Side-chain substitutions in a nanobody against an acyl carrier protein

The target was the polyketide-8 synthase acyl carrier protein from Actinomycetes.

Target sequence: MAEITDDIRERVKKIVCDILEVEPAELTETTVYTEEFGADSLAVIEILTALEDTLDVSIDQAEAPRMVSLAGIYDVLAEA

Starting nanobody, numbered sequentially along the chain: QWQLVESGGGLVQAGGSLRLSCTASGFTLSSYNSGWYRQTAGNEREWVAFILSGDRIVYADSVEGRFTISRDNAKNTVYLQMNSLKPEDTAVYYCAAKSPYSEGTPRTFYWGQGTPVTVSS

In silico complex, binder last:
């Protein structure tokens, strides 16, 4: 995915909030949700697979440690 | 009526093996993220192993290399092969099925009743 549009950012945030069951207002771009909301490593992998399915992209599971914030997810998606 | 039924738990010596089974009825297990949690006394349930969409298999660090998850779609059954068991693996093991994320669709979460596993030293 070469460019991260505002539409993609909104969709990513919605997916993360839905899976973590948190309100969008609680999640900023730099919130580390594994630390702030106690999300475990399974939740991070669930987010990874949901993004693959919804955005029709392929994400290497080795990227999971970077996918603990919205900012990290955007970086991973920009490199895909 | 949906149901998840676990079996295979029991008492085993350290270093031994057990195989847990979980059969689903009322829904197709392969359409779900399915796997296992466990709960030790005084702690919250923790995930152990899951089969996610695209048949992606993941393990918690504490069990990787010792436990193997598999699914038999014809039998609508998920298995957990537990080898090299340690006393710290003592827990109630719960089968679980979680609908994969779908935008605009509520997530469904099914739990089994749990099967106790005791690993003696």
């Amino acid at each position: 995915m070469a460019e991260i549009t505002d539409d993609i950012r909104e969709r990513v945030k919605k997916i993360v909030c839905d899976i973590l069951e948190v309100e969008p207002a609680e999640l900023t771009e730099t919130t580390v949700y594994t630390e702030e909301f106690g999300a475990d490593s399974l939740a991070v992998i669930e987010i990874l697979t949901a993004l693959e399915d919804t955005l029709d992209v392929s994400i290497d599971q080795a990227e999971a440690p970077r996918m603990v914030s919205l900012a990290g997810i955007y970086d991973v998606l920009a490199e895909a | 009526q949906w149901q998840l039924v676990e079996s295979g738990g029991g008492l085993v010596q350290a270093g031994g093996s057990l195989r847990l089974s979980c059969t689903a009825s009322g829904f197709t297990l392969s359409s779900y993220n399915s796997g296992w949690y466990r709960q030790t006394a005084g702690n919250e349930r923790e995930w152990v192993a899951f089969i996610l969409s695209g048949d992606r298999i993941v393990y918690a660090d504490s069990v990787e290399g010792r436990f193997t998850i598999s699914r038999d779609n014809a039998k609508n059954t998920v298995y957990l092969q537990m080898n090299s068991l340690k006393p710290e693996d003592t827990a109630v093991y719960y089968c679980a099925a979680k609908s994969p994320y779908s935008e605009g669709t509520p997530r469904t979460f099914y739990w089994g009743q749990g099967t106790p596993v005791t690993v003696s030293s």

All structures and binding effects here were model predictions, and experiments might show otherwise.

1. The first design put threonine in place of Tyr101 and histidine in place of Phe109, both in the binder's CDR3. Tyr101 had touched target Ile15, Ile19 and Ala50 and hydrogen-bonded to Asp18; Phe109 had no stable partner. Versus the starting nanobody, this variant was predicted to be the stronger binder, and it became the template for further substitutions. Thr101 touched only target Ile19, while His109 hydrogen-bonded to target Glu21 and binder Asn33 to target Glu46. These polar contacts may have outweighed the lost packing.

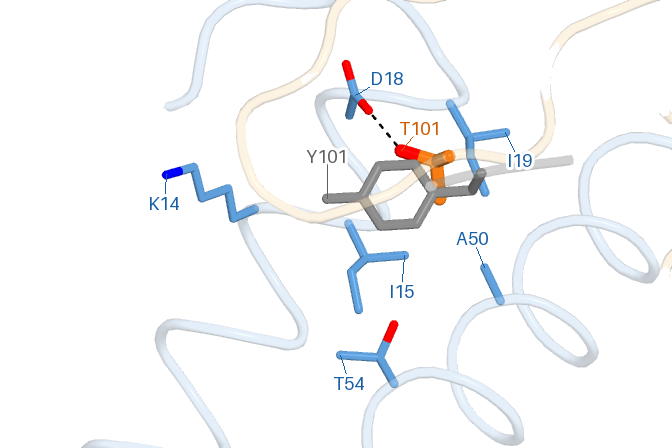
Threonine (orange) in place of Tyr101 (gray), with target residues including Asp18 and Ile19 in blue. The close-ups each come from a single predicted structure, whose polar contacts are dashed; the text goes by what most predictions agree on, which may be fewer bonds.

2. Next came tyrosine in place of Thr101, which had touched target Ile19, and arginine in place of Ser102, which had grazed target Asp18. The predicted bottom line was poorer binding. Tyr101 recovered its old contacts, but Arg102 found no partner, and the hydrogen bond from Asn33 to target Glu46 disappeared. The larger ring may have cost contacts elsewhere.

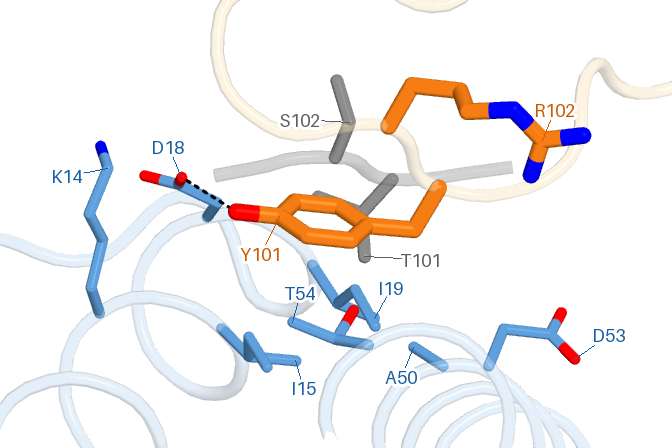
Tyrosine and arginine in place of Thr101 and Ser102, with target Ile15, Asp18 and Ile19.

3. This design had histidine in place of Leu52 in CDR2 and arginine in place of His109. Leu52 had rested against target Ile45, and His109 had bonded to target Glu21. So edited, the binder was expected to bind far less strongly than the template. No reliable binding arrangement emerged, so contacts could not explain the loss.

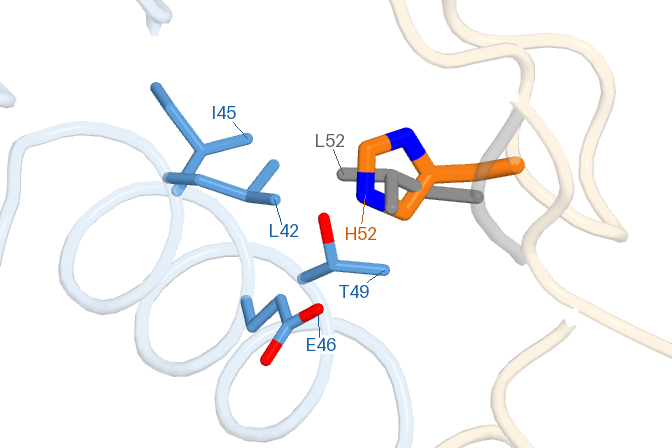
Histidine in place of Leu52, with target Leu42, Ile45, Glu46 and Thr49.

4. Lysine in place of Gly54 in CDR2 accompanied glycine in place of Lys98 in CDR3. Gly54 had made no lasting contact, whereas Lys98 had formed a salt bridge with target Glu46. Bearing these substitutions, the binder was predicted to bind less strongly. Lys54 paired with target Asp53, but that apparently did not repay the lost bridge to Glu46.

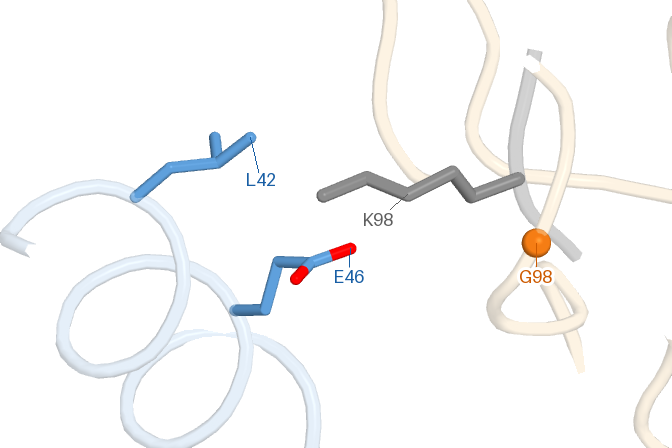
Glycine in place of Lys98, with target Leu42 and Glu46.

5. Lysine in place of the unengaged Gly54 was then paired with arginine in place of Ser102, which had brushed target Asp18. Versus the template, this variant was modelled as the weaker binder. Lys54 formed a salt bridge with target Asp53, and Arg102 with target Asp18 and Glu23, while Arg56 lost its hydrogen bond to target Thr49. The contacts did not clearly explain the decline.

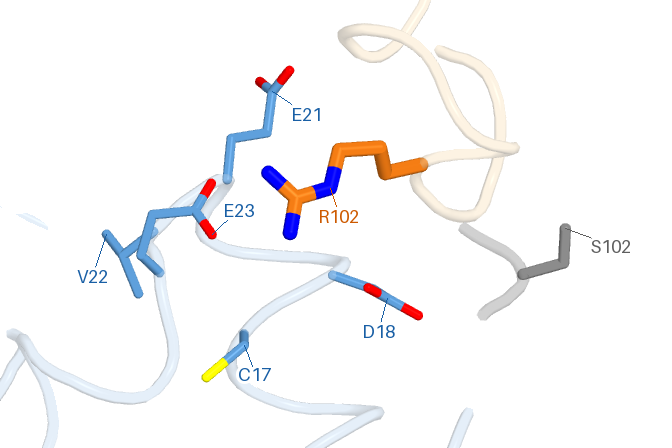
Arginine in place of Ser102, with target Asp18, Glu21 and Glu23 and the old binder overlaid on the new pose.

6. CDR2 received valine in place of Phe50 and aspartate in place of Arg56. Phe50 had lain against target Leu42; Arg56 had bonded to target Thr49 and Gln61 and paired with Glu52. The computed result was much poorer binding. Val50 still reached target Leu42, but Asp56 held nothing, and Lys98 lost its salt bridge. A carboxylate probably suited this acidic surface badly.

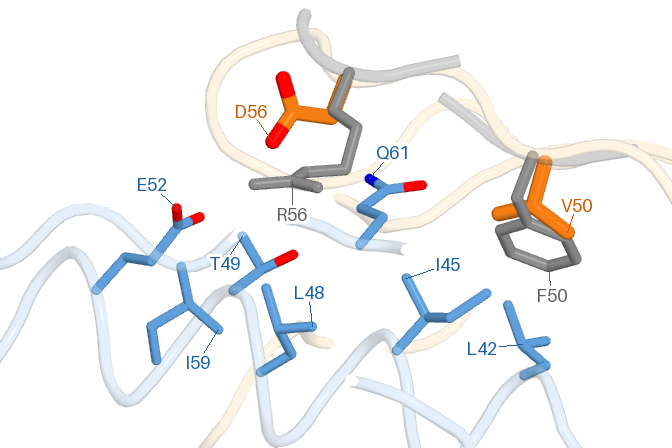
Aspartate and valine in place of Arg56 and Phe50, with target Leu42, Thr49, Glu52 and Gln61.

7. This design carried histidine in place of Asn33 in CDR1 and leucine in place of Ile57 in CDR2. Asn33 had hydrogen-bonded to target Glu46; Ile57 had no regular contact. With these changes, the binder was expected to bind more strongly, and it became the template. His33 kept the bond and also pressed against target Glu46, while framework Trp47 gained contact with target Ile45. The ring's added packing plausibly helped, although Leu57, itself without a target partner, could have contributed indirectly.

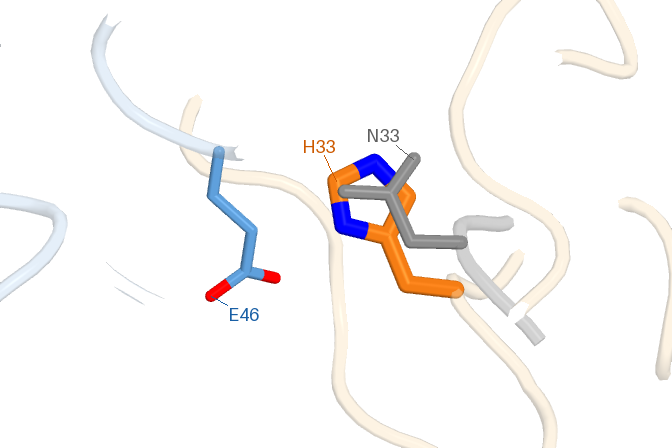
Histidine in place of Asn33, with target Glu46.

8. Tryptophan in place of Arg56 came with valine in place of Gly104 in CDR3. Arg56 had touched target Thr49 and paired with Glu52; Gly104 had skimmed target Lys14 and Asp18. Bearing both, the binder was predicted to bind far less strongly. Trp56 leaned on target Gln61, and Val104 engaged nothing. Aromatic bulk seemed a poor replacement for the salt bridge.

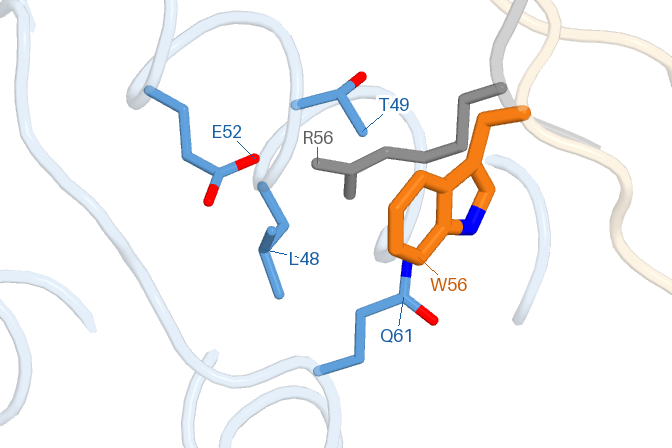
Tryptophan in place of Arg56, with target Thr49, Glu52 and Gln61.

9. The next design put isoleucine in place of Phe50, which had touched target Leu42, and histidine in place of Gly104, which had grazed target Lys14 and Asp18. Versus the template, it was computed to be the weaker binder. Ile50 kept the contact, His104 made none, and Leu52 lost its packing against target Glu46. Isoleucine may have filled the space less well than a flat ring.

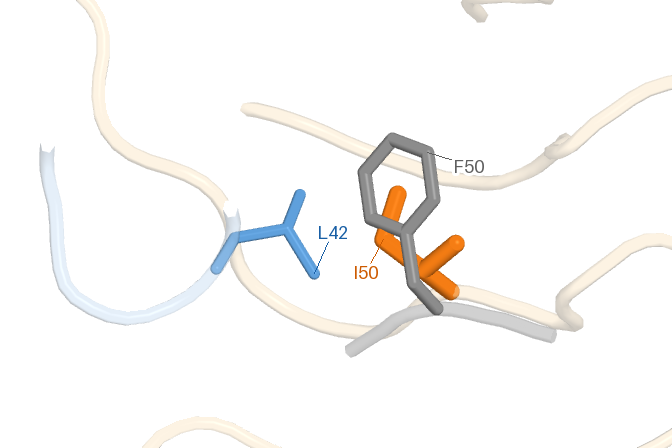
Isoleucine in place of Phe50, with target Leu42.

10. Tyrosine went in place of both His33, which had bonded to target Glu46, and Thr101, which had touched target Asp18 and Ile19. The prediction came down to poorer binding. Tyr101 again made broad contacts, but Tyr33 only brushed the target. Losing the hydrogen bond to target Glu46 was a likely cost, as in design 2.

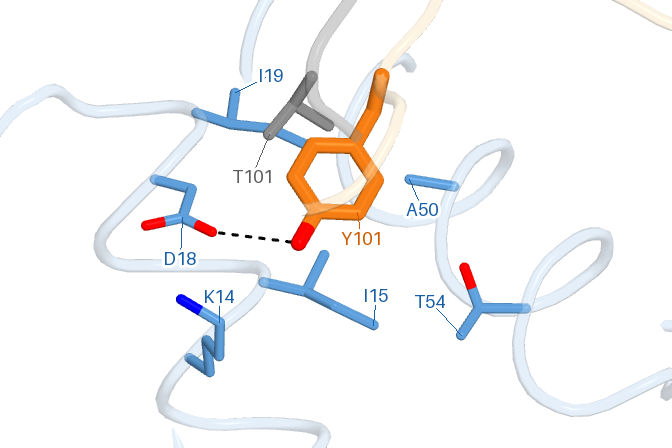
Tyrosine in place of Thr101, with target Ile15, Asp18, Ile19 and Ala50.

11. Leucine in place of His33 was combined with glycine in place of Val58 in CDR2. His33 had held target Glu46, and Val58 had lightly touched target Leu42, Ile45 and Gln61. So altered, the binder was expected to bind much less strongly. It could not be placed on the target with confidence, so any reason was tentative, but leucine's side chain could not have supplied histidine's hydrogen bond.

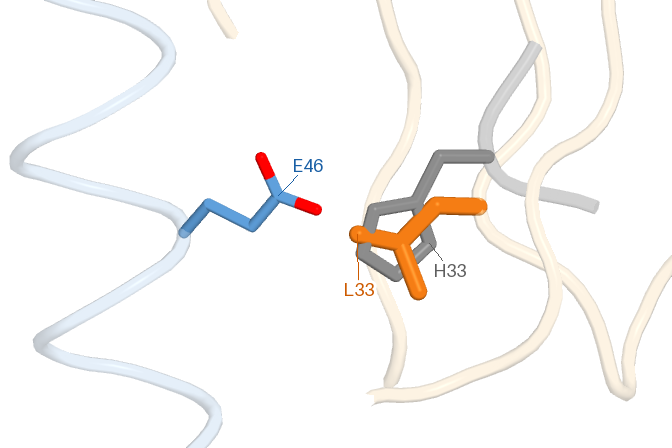
Leucine in place of His33, with target Glu46.

12. This design had valine in place of Leu52 and glutamate in place of Arg107 in CDR3. Leu52 had touched target Glu46; Arg107 had paired with that residue, lain against target Ile19 and Glu21, and bonded to the Ile19 backbone. Carrying these substitutions, the binder was predicted to bind far less strongly. Val52 met target Ile45 and Thr49, while Glu107 sat near target Glu21. Charge repulsion probably compounded the loss of arginine's contacts.

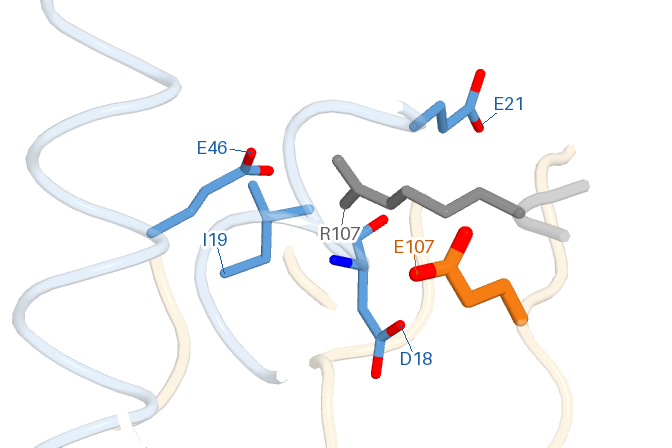
Glutamate in place of Arg107, with target Ile19, Glu21 and Glu46.

13. Lysine in place of Gly54 and arginine in place of Ser102 were tried again, on a template where neither old residue steadily touched the target. Versus that template, the variant was predicted to be the stronger binder, and it was carried forward. Lys54 and Arg56 both formed salt bridges with target Asp53. Arg102 lay along target Asp18 and Glu21, bonded to the Val22 backbone and paired with Glu23. The same pair had hurt in design 5, so its benefit apparently depended on binder His33, Leu57 or both.

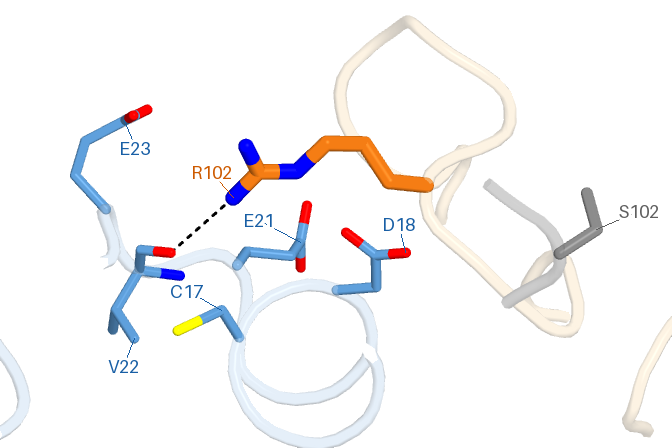
Arginine in place of Ser102, with target Asp18, Glu21, Val22 and Glu23 and the old binder overlaid on the new pose.

14. Tyrosine went in place of Phe50, which had touched target Leu42, and serine in place of Arg56, which had engaged target Thr49 and Asp53. The computed bottom line was much poorer binding. Tyr50 retained its partner, but Ser56 scarcely reached target Thr49. Serine probably lacked both the length and the charge needed there.

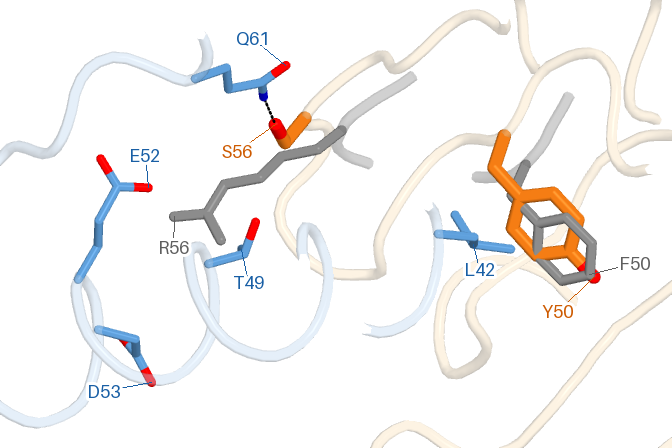
Serine and tyrosine in place of Arg56 and Phe50, with target Leu42, Thr49 and Asp53.

15. Tyrosine in place of His33 and histidine in place of Lys98 altered two partners of target Glu46. Edited this way, the binder was expected to bind far less strongly. Tyr33 touched that glutamate without a hydrogen bond, His98 hardly reached it, and Arg56 lost its bridge to target Asp53. Packing alone seemed unable to replace polar bonds to the carboxylate.

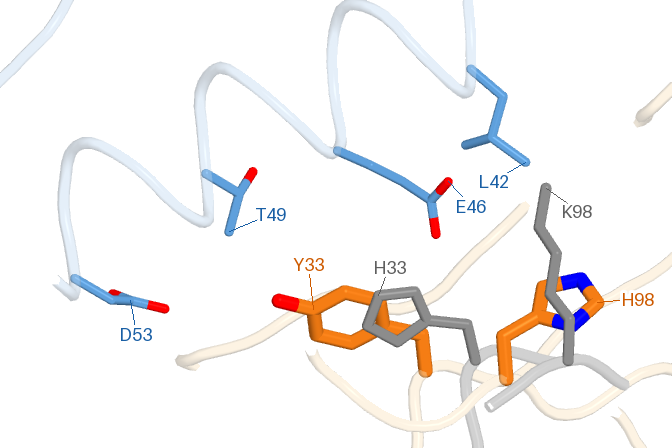
Tyrosine and histidine in place of His33 and Lys98, with target Leu42, Glu46, Thr49 and Asp53.

16. Asparagine in place of Phe50 accompanied threonine in place of Arg107. Phe50 had touched target Leu42, and Arg107 had held target Ile19, Glu21 and Glu46. Bearing this pair, the binder was predicted to bind much less strongly. Asn50 still met target Leu42, but Thr107 had no partner, the binder shifted, and His33 lost hold of target Glu46. Arg107 may therefore have helped fix the binder's orientation.

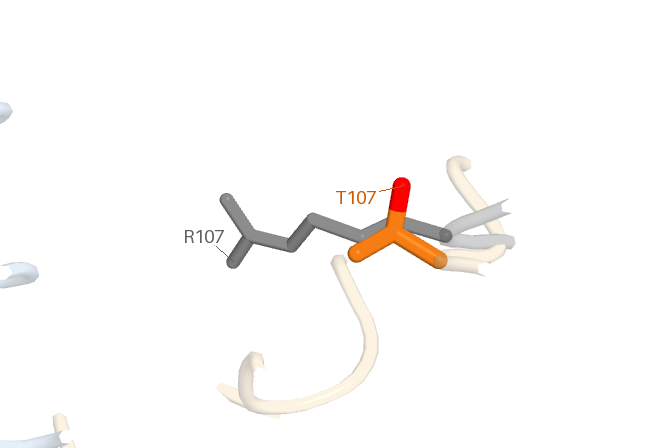
Threonine in place of Arg107, with the old binder overlaid on the new pose and no target residue near enough to draw.

The best overall was design 13, with a confidently modelled interface and far better predicted binding than the start. It carried Thr101 and His109 from design 1, His33 and Leu57 from design 7, and its own Lys54 and Arg102.

Final sequence: QWQLVESGGGLVQAGGSLRLSCTASGFTLSSYHSGWYRQTAGNEREWVAFILSKDRLVYADSVEGRFTISRDNAKNTVYLQMNSLKPEDTAVYYCAAKSPTREGTPRTHYWGQGTPVTVSS

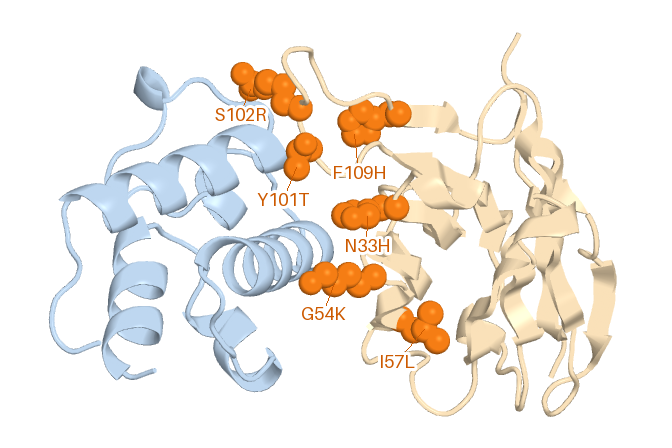
The final complex, with the target pale blue, the binder pale orange and the substituted side chains as orange spheres.

The predictions favored positive charges and hydrogen-bond donors facing this acidic target. Target Glu46 was central, held by binder His33, Lys98 and Arg107. Long basic side chains at binder positions 54 and 56 met target Asp53, while Arg102 and His109 engaged the target loop from Glu21 to Glu23. Binder Trp47, Phe50 and Val58 supplied nonpolar packing against target Leu42 and Ile45, with Leu52 beside target Glu46.

The predictions disfavored replacing binder Arg56, Lys98 or Arg107, losing the hydrogen bond at position 33, exchanging Phe50 or Leu52, and restoring Tyr101. Because substitutions came in pairs, these single-position preferences remained inferences. Extra salt bridges did not guarantee a gain, and their value depended on the template.